Student: The target is a bacterial blue (type 1) copper domain-containing protein: MPHTLTDDPTKAAKPSDAALPSGAQAWDSGQLNGGQSFSHTFDTPGDYTYFCIPHESLGMVGHITVTP

The starting antibody Fv, with heavy (HC) and light (LC) chains each numbered sequentially, is: VH: EVQLVESGGGLIQPGGSLRLSCSASEFTLNRGATTWVRQAPGKGLEWVSIITRNDDISYADSVKGRFSISRDDSRNTLYLQMNSLRAEDTAVYYCARYQYYFSLFSPPELEVIWGQGTMVTVSS VL: QSALTQPPSASGSPGQSVTISCTGTRSEFGDYQLLSWYQQHPGKAPKLIISEASIRASGVPARFSGSKSGNRASLTVSGLQTEDEADYYCSSLDLINDVLVFGTGTKVTVL

Modelled complex:
Amino acid sequence: MPHTLTDDPTKAAKPSDAALPSGAQAWDSGQLNGGQSFSHTFDTPGDYTYFCIPHESLGMVGHITVTP
Amino acid sequence: EVQLVESGGGLIQPGGSLRLSCSASEFTLNRGATTWVRQAPGKGLEWVSIITRNDDISYADSVKGRFSISRDDSRNTLYLQMNSLRAEDTAVYYCARYQYYFSLFSPPELEVIWGQGTMVTVSS
Amino acid sequence: QSALTQPPSASGSPGQSVTISCTGTRSEFGDYQLLSWYQQHPGKAPKLIISEASIRASGVPARFSGSKSGNRASLTVSGLQTEDEADYYCSSLDLINDVLVFGTGTKVTVL
Repeated sequence: MPHTLTDDPTKAAKPSDAALPSGAQAWDSGQLNGGQSFSHTFDTPGDYTYFCIPHESLGMVGHITVTP
Repeated sequence: EVQLVESGGGLIQPGGSLRLSCSASEFTLNRGATTWVRQAPGKGLEWVSIITRNDDISYADSVKGRFSISRDDSRNTLYLQMNSLRAEDTAVYYCARYQYYFSLFSPPELEVIWGQGTMVTVSS
Repeated sequence: QSALTQPPSASGSPGQSVTISCTGTRSEFGDYQLLSWYQQHPGKAPKLIISEASIRASGVPARFSGSKSGNRASLTVSGLQTEDEADYYCSSLDLINDVLVFGTGTKVTVL
């Protein structure tokens, strides 16, 4: 079953499922299968909301706060 | 306690209507997808309808045009309006909530919470 | 909307293994179809035991395992115990069209 880690408002069905602090760029891991990984550096402090594209309809949404 | 409780079942004549309710306690329904599944006496599970977290709605062919699913987020309650009831609609009706969770250090996890069911009997 | 095909029954003695098949079409077993297994004891609601064909739900014993290949999925119960006597259903949720289908069900008897 494929998953994604996506913080790109243009790809979210619900606007609240993708949120970026001011100045941060959108990111998307693309499709991840079992055993694959994704690395992302958070250069902009703030609150991020991210989701899984295939499973947004089942509530696969995460939140992270990045501190300075 | 975390639970789903169905209500509104009962005995009804063919052609009648019933509205089923499914109330959630200690968790929020609209964080995932919610569905109705029925089971006729001595038979298997049959999907009826779903409303996703994205508000997409689908129905089984056997109930399209007769049943209507809805969710009231202020009441944390799922509904099934059943019209033009037939004998073959006789079943225990379950509600269930599907939610995927992100976990920081483990694979994604699906949770499915089921209610206890409410019996609908359609008979003359 | 056709049900997924399962054998109507399966049995084993305590400590043995039982494997239940679930057969569908290619469209029901693709990457965007969520394949799950449910256990149902008499008079009770179903309980999720396996998701994504092979991932055990929280609290489900390791003796339950699942696999998928082509148009066929399998649930294996190893080290069979008396409490495993129940009905078992596979299901496929189409995440593109939001259509859910259940298998025909398998009654497992512990001899």

Tutor: All structures and binding effects here are computational predictions, not laboratory measurements.

Student: I need a binder at least as good as this one. Does LC D31->E clear that bar?

Tutor: Yes, it is predicted to match it. The longer acid keeps the contact with target P2 and adds a hydrogen bond to target Q31, with no evident benefit. The starting design remains the parent sequence.

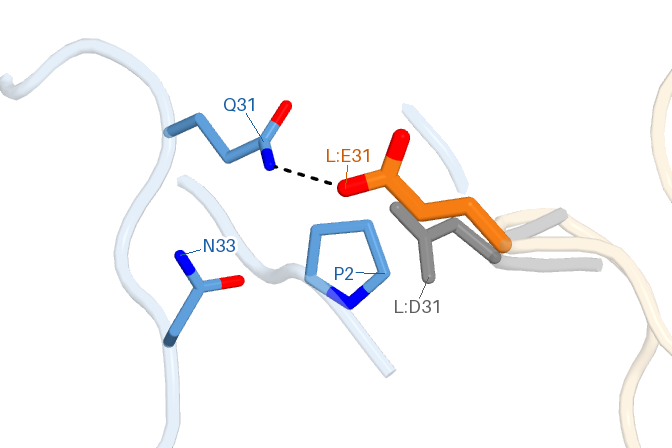
LC D31->E near target P2 and Q31, with the old side chain gray, the new one orange and target residues blue. Dashes in these pictures mark polar contacts in a single prediction; a bond that most other predictions lack is treated as absent in the text.

Student: True or false: HC N54->D/Y98->R/Y100->Q would cost some binding.

Tutor: True, predicted binding drops. HC Q100 keeps the tyrosine's contacts with target H55, L58 and M60 but loses H3. HC D54 trades target E56 for K14, and HC 98 only grazes target L58 either way. Losing the ring at HC 100 may matter, but the swaps can't be separated.

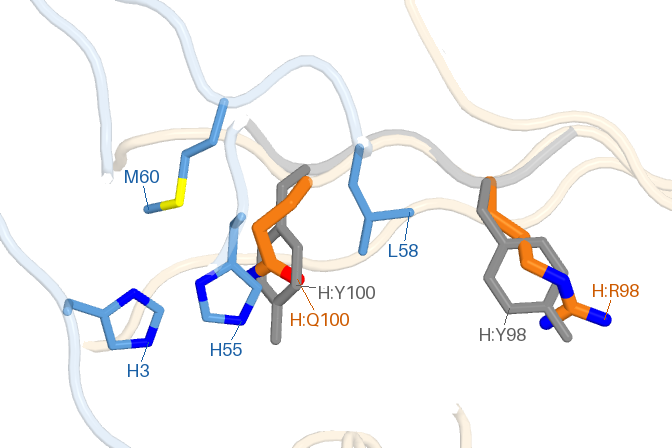
HC Y100->Q and Y98->R with target H3, H55, L58 and M60.

Student: How does LC L34->I look for binding?

Tutor: Promising: predicted binding improves, and this becomes the parent sequence. Both side chains rest against target M1. Elsewhere, HC R53 gains contact with target G59 and a hydrogen bond to the E56 backbone, while LC L95 leaves M1. Isoleucine's earlier branch may subtly reseat the binder, though its own contacts don't explain the gain.

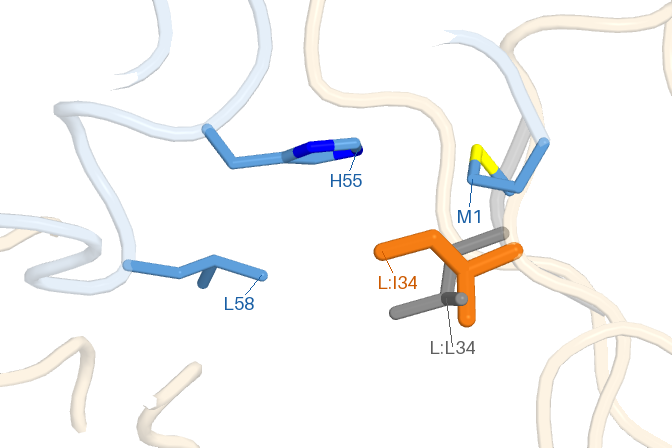
LC L34->I with target M1, H55 and L58.

Student: Does HC R31->L/Y98->L with LC I34->L at least equal the parent sequence?

Tutor: No, it is predicted to fall short. Both HC positions remain on the fringe of target L58. Leucine at LC 34 still meets target M1, but HC R53 loses its newly gained contacts and HC Y100 loses target H3. Undoing the isoleucine plausibly contributes, though the HC swaps may too.

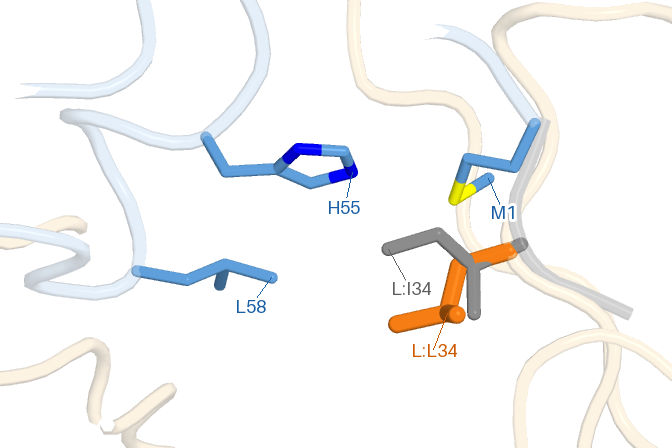
LC I34->L with target M1, H55 and L58.

Student: True or false: HC Y100->W/S103->R with LC Y32->E would weaken binding.

Tutor: True, in the model. HC W100 adds target M1 and a backbone hydrogen bond to M60, while HC 103 has no lasting contact either way. LC Y32 lay against target P2 and P54 and hydrogen-bonded to Q31, and glutamate does none of that. This loss may outweigh anything the tryptophan offers.

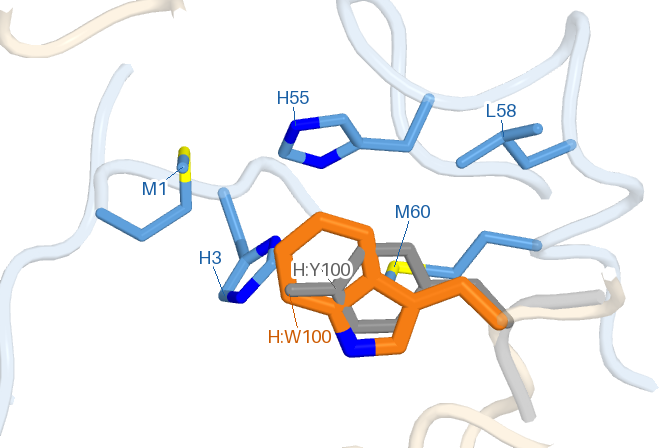
HC Y100->W with target M1, H3, H55, L58 and M60.

Student: What is the outlook for HC N54->Y?

Tutor: Poor; predicted binding deteriorates. The asparagine touched target S57. Tyrosine also reaches A13 and E56 and hydrogen-bonds to E56 and the S57 backbone, but neighboring HC T52 loses S57. Perhaps the ring is too bulky here, despite its extra contacts.

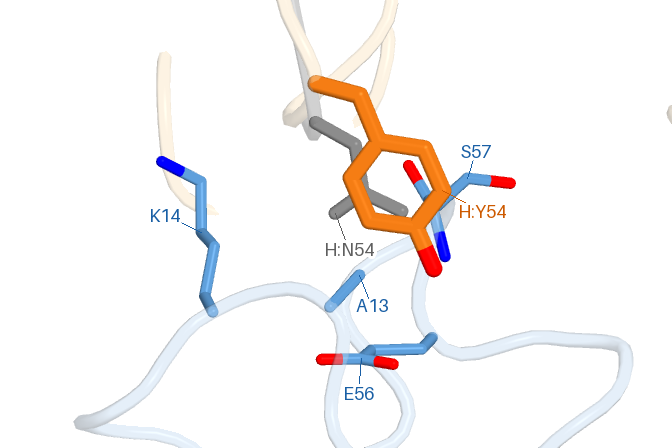
HC N54->Y with target A13, K14, E56 and S57.

Student: Does HC R53->Y hold its own against the parent sequence?

Tutor: Yes, and it is predicted to surpass it, so it is carried forward. Arginine formed a salt bridge with target D17 and lay against K14, S57 and G59. Tyrosine keeps those neighbors, hydrogen-bonds to D17, packs against E56 and V61, and adds a backbone-mediated hydrogen bond with K14. A broad ring with a polar tip seems to suit this mixed surface better than a positive charge.

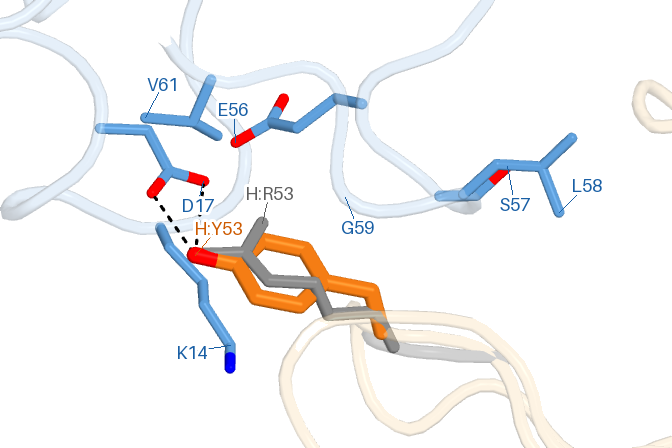
HC R53->Y with target K14, D17, E56, S57, G59 and V61.

Student: True or false: LC Y32->D would give up some binding.

Tutor: True, the prediction is weaker. Like glutamate earlier, aspartate loses target P2, P54 and Q31, and this time the swap is made alone. Aromatic rings stack well on prolines, which a short acid probably cannot imitate.

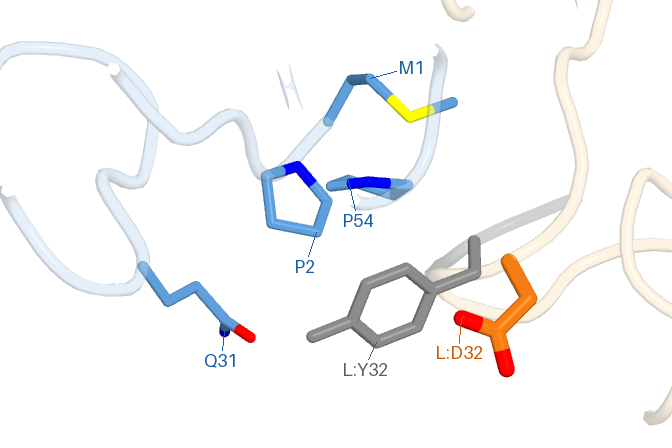
LC Y32->D with target P2, Q31 and P54.

Student: How does LC L95->G look?

Tutor: Poor; modelled binding declines. Leucine packed against target L58, whereas glycine offers only a backbone hydrogen bond to S57. HC N54 also slips off target E56 and S57. HC L104 gains contacts with target L5 and Y50, but these apparently don't make up for the losses.

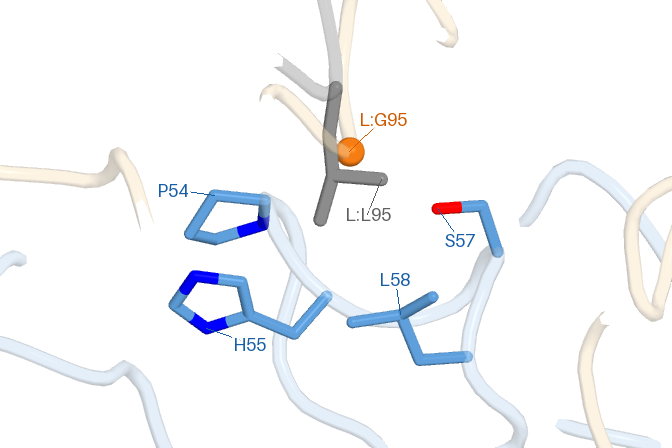
LC L95->G with target S57 and L58.

Student: Does HC T52->H/Y100->V with LC L93->W reach the level of the parent sequence?

Tutor: No, it is predicted to fall far short. HC H52 still meets target S57, and LC W93 still meets L58. HC V100 keeps target L58 and M60 but loses H3, H55 and the backbone hydrogen bond to L58. Valine is probably too short to span this patch, though the two larger replacements could share the blame.

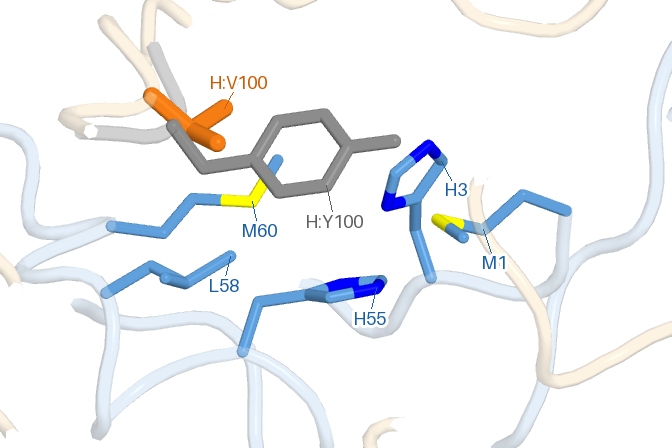
HC Y100->V with target H3, H55, L58 and M60.

Student: True or false: HC N54->T/F105->N/L110->F would cost some binding.

Tutor: False; it gains predicted binding, and all three swaps join the parent sequence. HC T54 touches target A13, E56 and S57, as asparagine did. HC 105 has no stable contact before or after, and HC 110 still only brushes target L58. HC Y100 now reaches target M1, but the contacts don't reveal which swap helps.

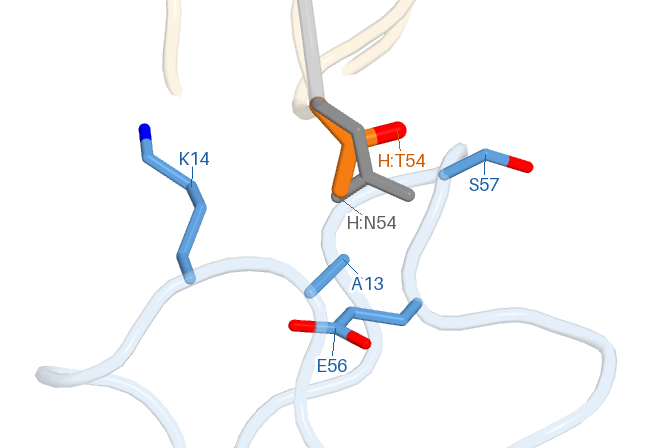
HC N54->T with target A13, E56 and S57.

Student: What about binding with HC F102->M?

Tutor: Unremarkable, with predicted binding about unchanged, so phenylalanine stays. Methionine fills the same site among target L5, Y50, F51, C52, M60, V61 and G62. This largely hydrophobic site seems to need nonpolar reach more than an aromatic ring.

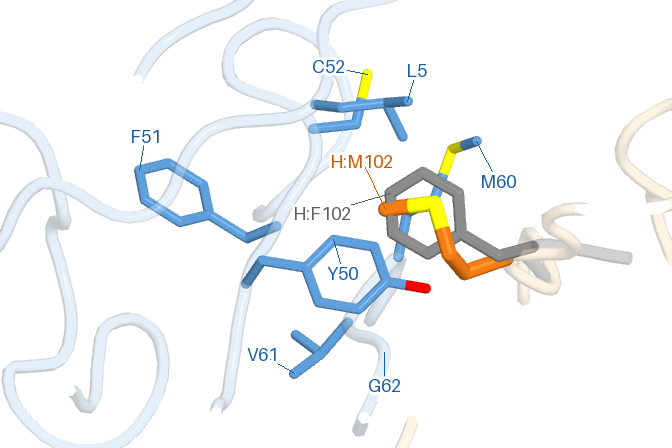
HC F102->M with target L5, Y50, F51, C52, M60 and V61.

Student: Is LC L93->M at least as good as the parent sequence?

Tutor: Yes, it roughly matches it in the prediction, and leucine is kept. Either nonpolar side chain covers target L58. HC Y100 loses target M1 at no clear cost, which suggests that contact is dispensable.

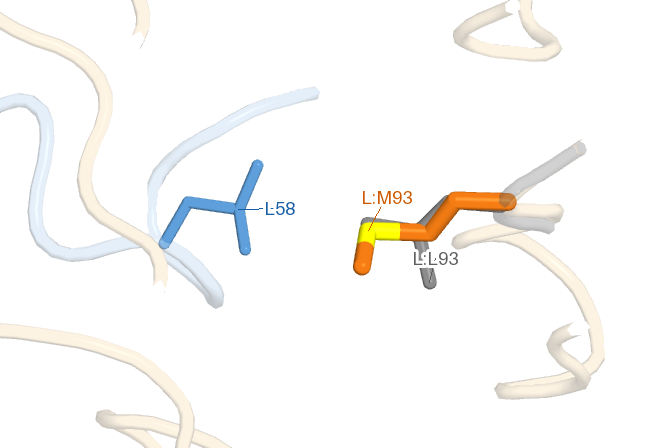
LC L93->M with target L58.

Student: True or false: HC Y53->E would reduce binding.

Tutor: True, binding is expected to suffer. Glutamate forms a salt bridge with target K14, but loses the packing on D17, E56 and V61 and puts a negative charge near D17. Repulsion and reduced coverage probably outweigh the new bridge. Each charge tried here finds a partner, yet tyrosine fares better than both.

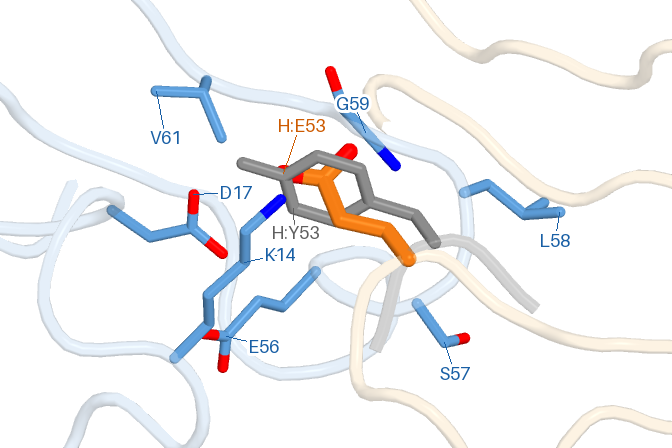
HC Y53->E with target K14, D17, E56, S57 and V61.

Student: How does HC Y101->K look for binding?

Tutor: Unremarkable; computed binding is about the same, and tyrosine remains. Both residues merely skim target M60, which is probably why so different a side chain is tolerated.

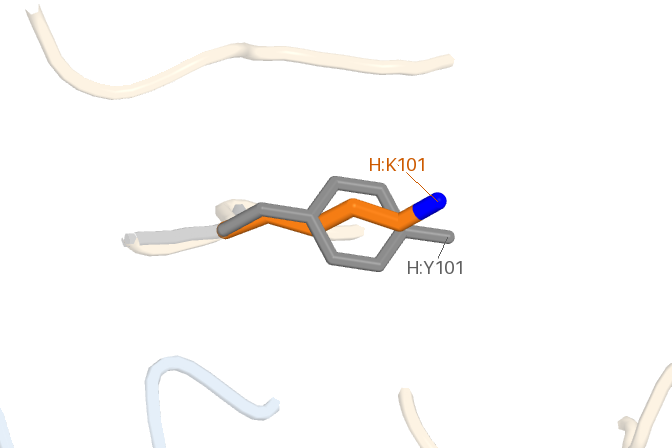
HC Y101->K, with no target residue close enough to be drawn.

Student: Does HC A33->S/Y100->I/F102->L clear the bar set by the parent sequence?

Tutor: No, the prediction falls short. HC S33 adds a hydrogen bond to the target S57 backbone, where alanine hardly made contact. But HC I100 loses target M1 and H3, and HC L102 loses F51 and C52. Both may be too short for their sites, though neither is tested alone.

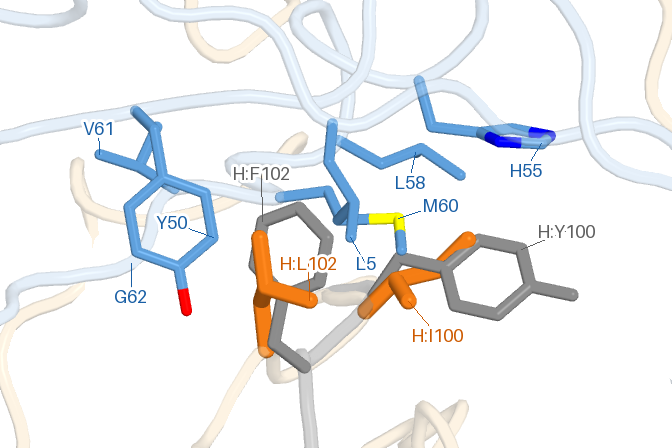
HC F102->L and Y100->I with target L5, Y50, H55, L58 and M60.

Student: Which design is best overall?

Tutor: The one carrying LC L34->I and HC R53->Y/N54->T/F105->N/L110->F. It is predicted to bind far better than the start, with a confidently modelled interface: VH: EVQLVESGGGLIQPGGSLRLSCSASEFTLNRGATTWVRQAPGKGLEWVSIITYTDDISYADSVKGRFSISRDDSRNTLYLQMNSLRAEDTAVYYCARYQYYFSLNSPPEFEVIWGQGTMVTVSS VL: QSALTQPPSASGSPGQSVTISCTGTRSEFGDYQILSWYQQHPGKAPKLIISEASIRASGVPARFSGSKSGNRASLTVSGLQTEDEADYYCSSLDLINDVLVFGTGTKVTVL

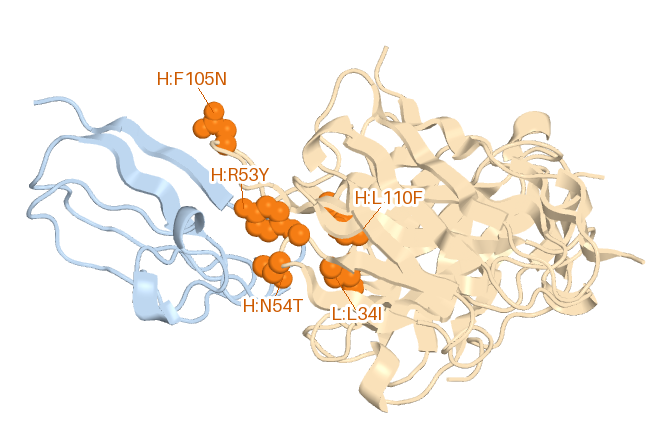
The final complex, with the target pale blue, the binder pale orange and side chains that differ from the start as orange spheres.

Student: So what does this target want from a binder?

Tutor: The predictions favor aromatic and nonpolar coverage around target P54 to G62 and the target's N-terminus. Tyrosine suits HC 53, spanning target K14, D17 and V61, and LC 32, against target P2 and P54. HC 102 takes phenylalanine or methionine in the site by target L5, Y50 and M60. Tyrosine at HC 100 links target H3 with H55, L58 and M60, though its replacements are only tested alongside other swaps.

Around target L58, the models favor leucine at LC 95 and accept leucine or methionine at LC 93. They prefer isoleucine at LC 34, against target M1, and a compact polar residue at HC 54, by target S57.

They disfavor acids at LC 32, either charge tried at HC 53, a bulky ring at HC 54, glycine at LC 95 and, less certainly, smaller side chains at HC 100. An added hydrogen bond or salt bridge doesn't by itself improve predicted binding, especially when packing is lost in exchange.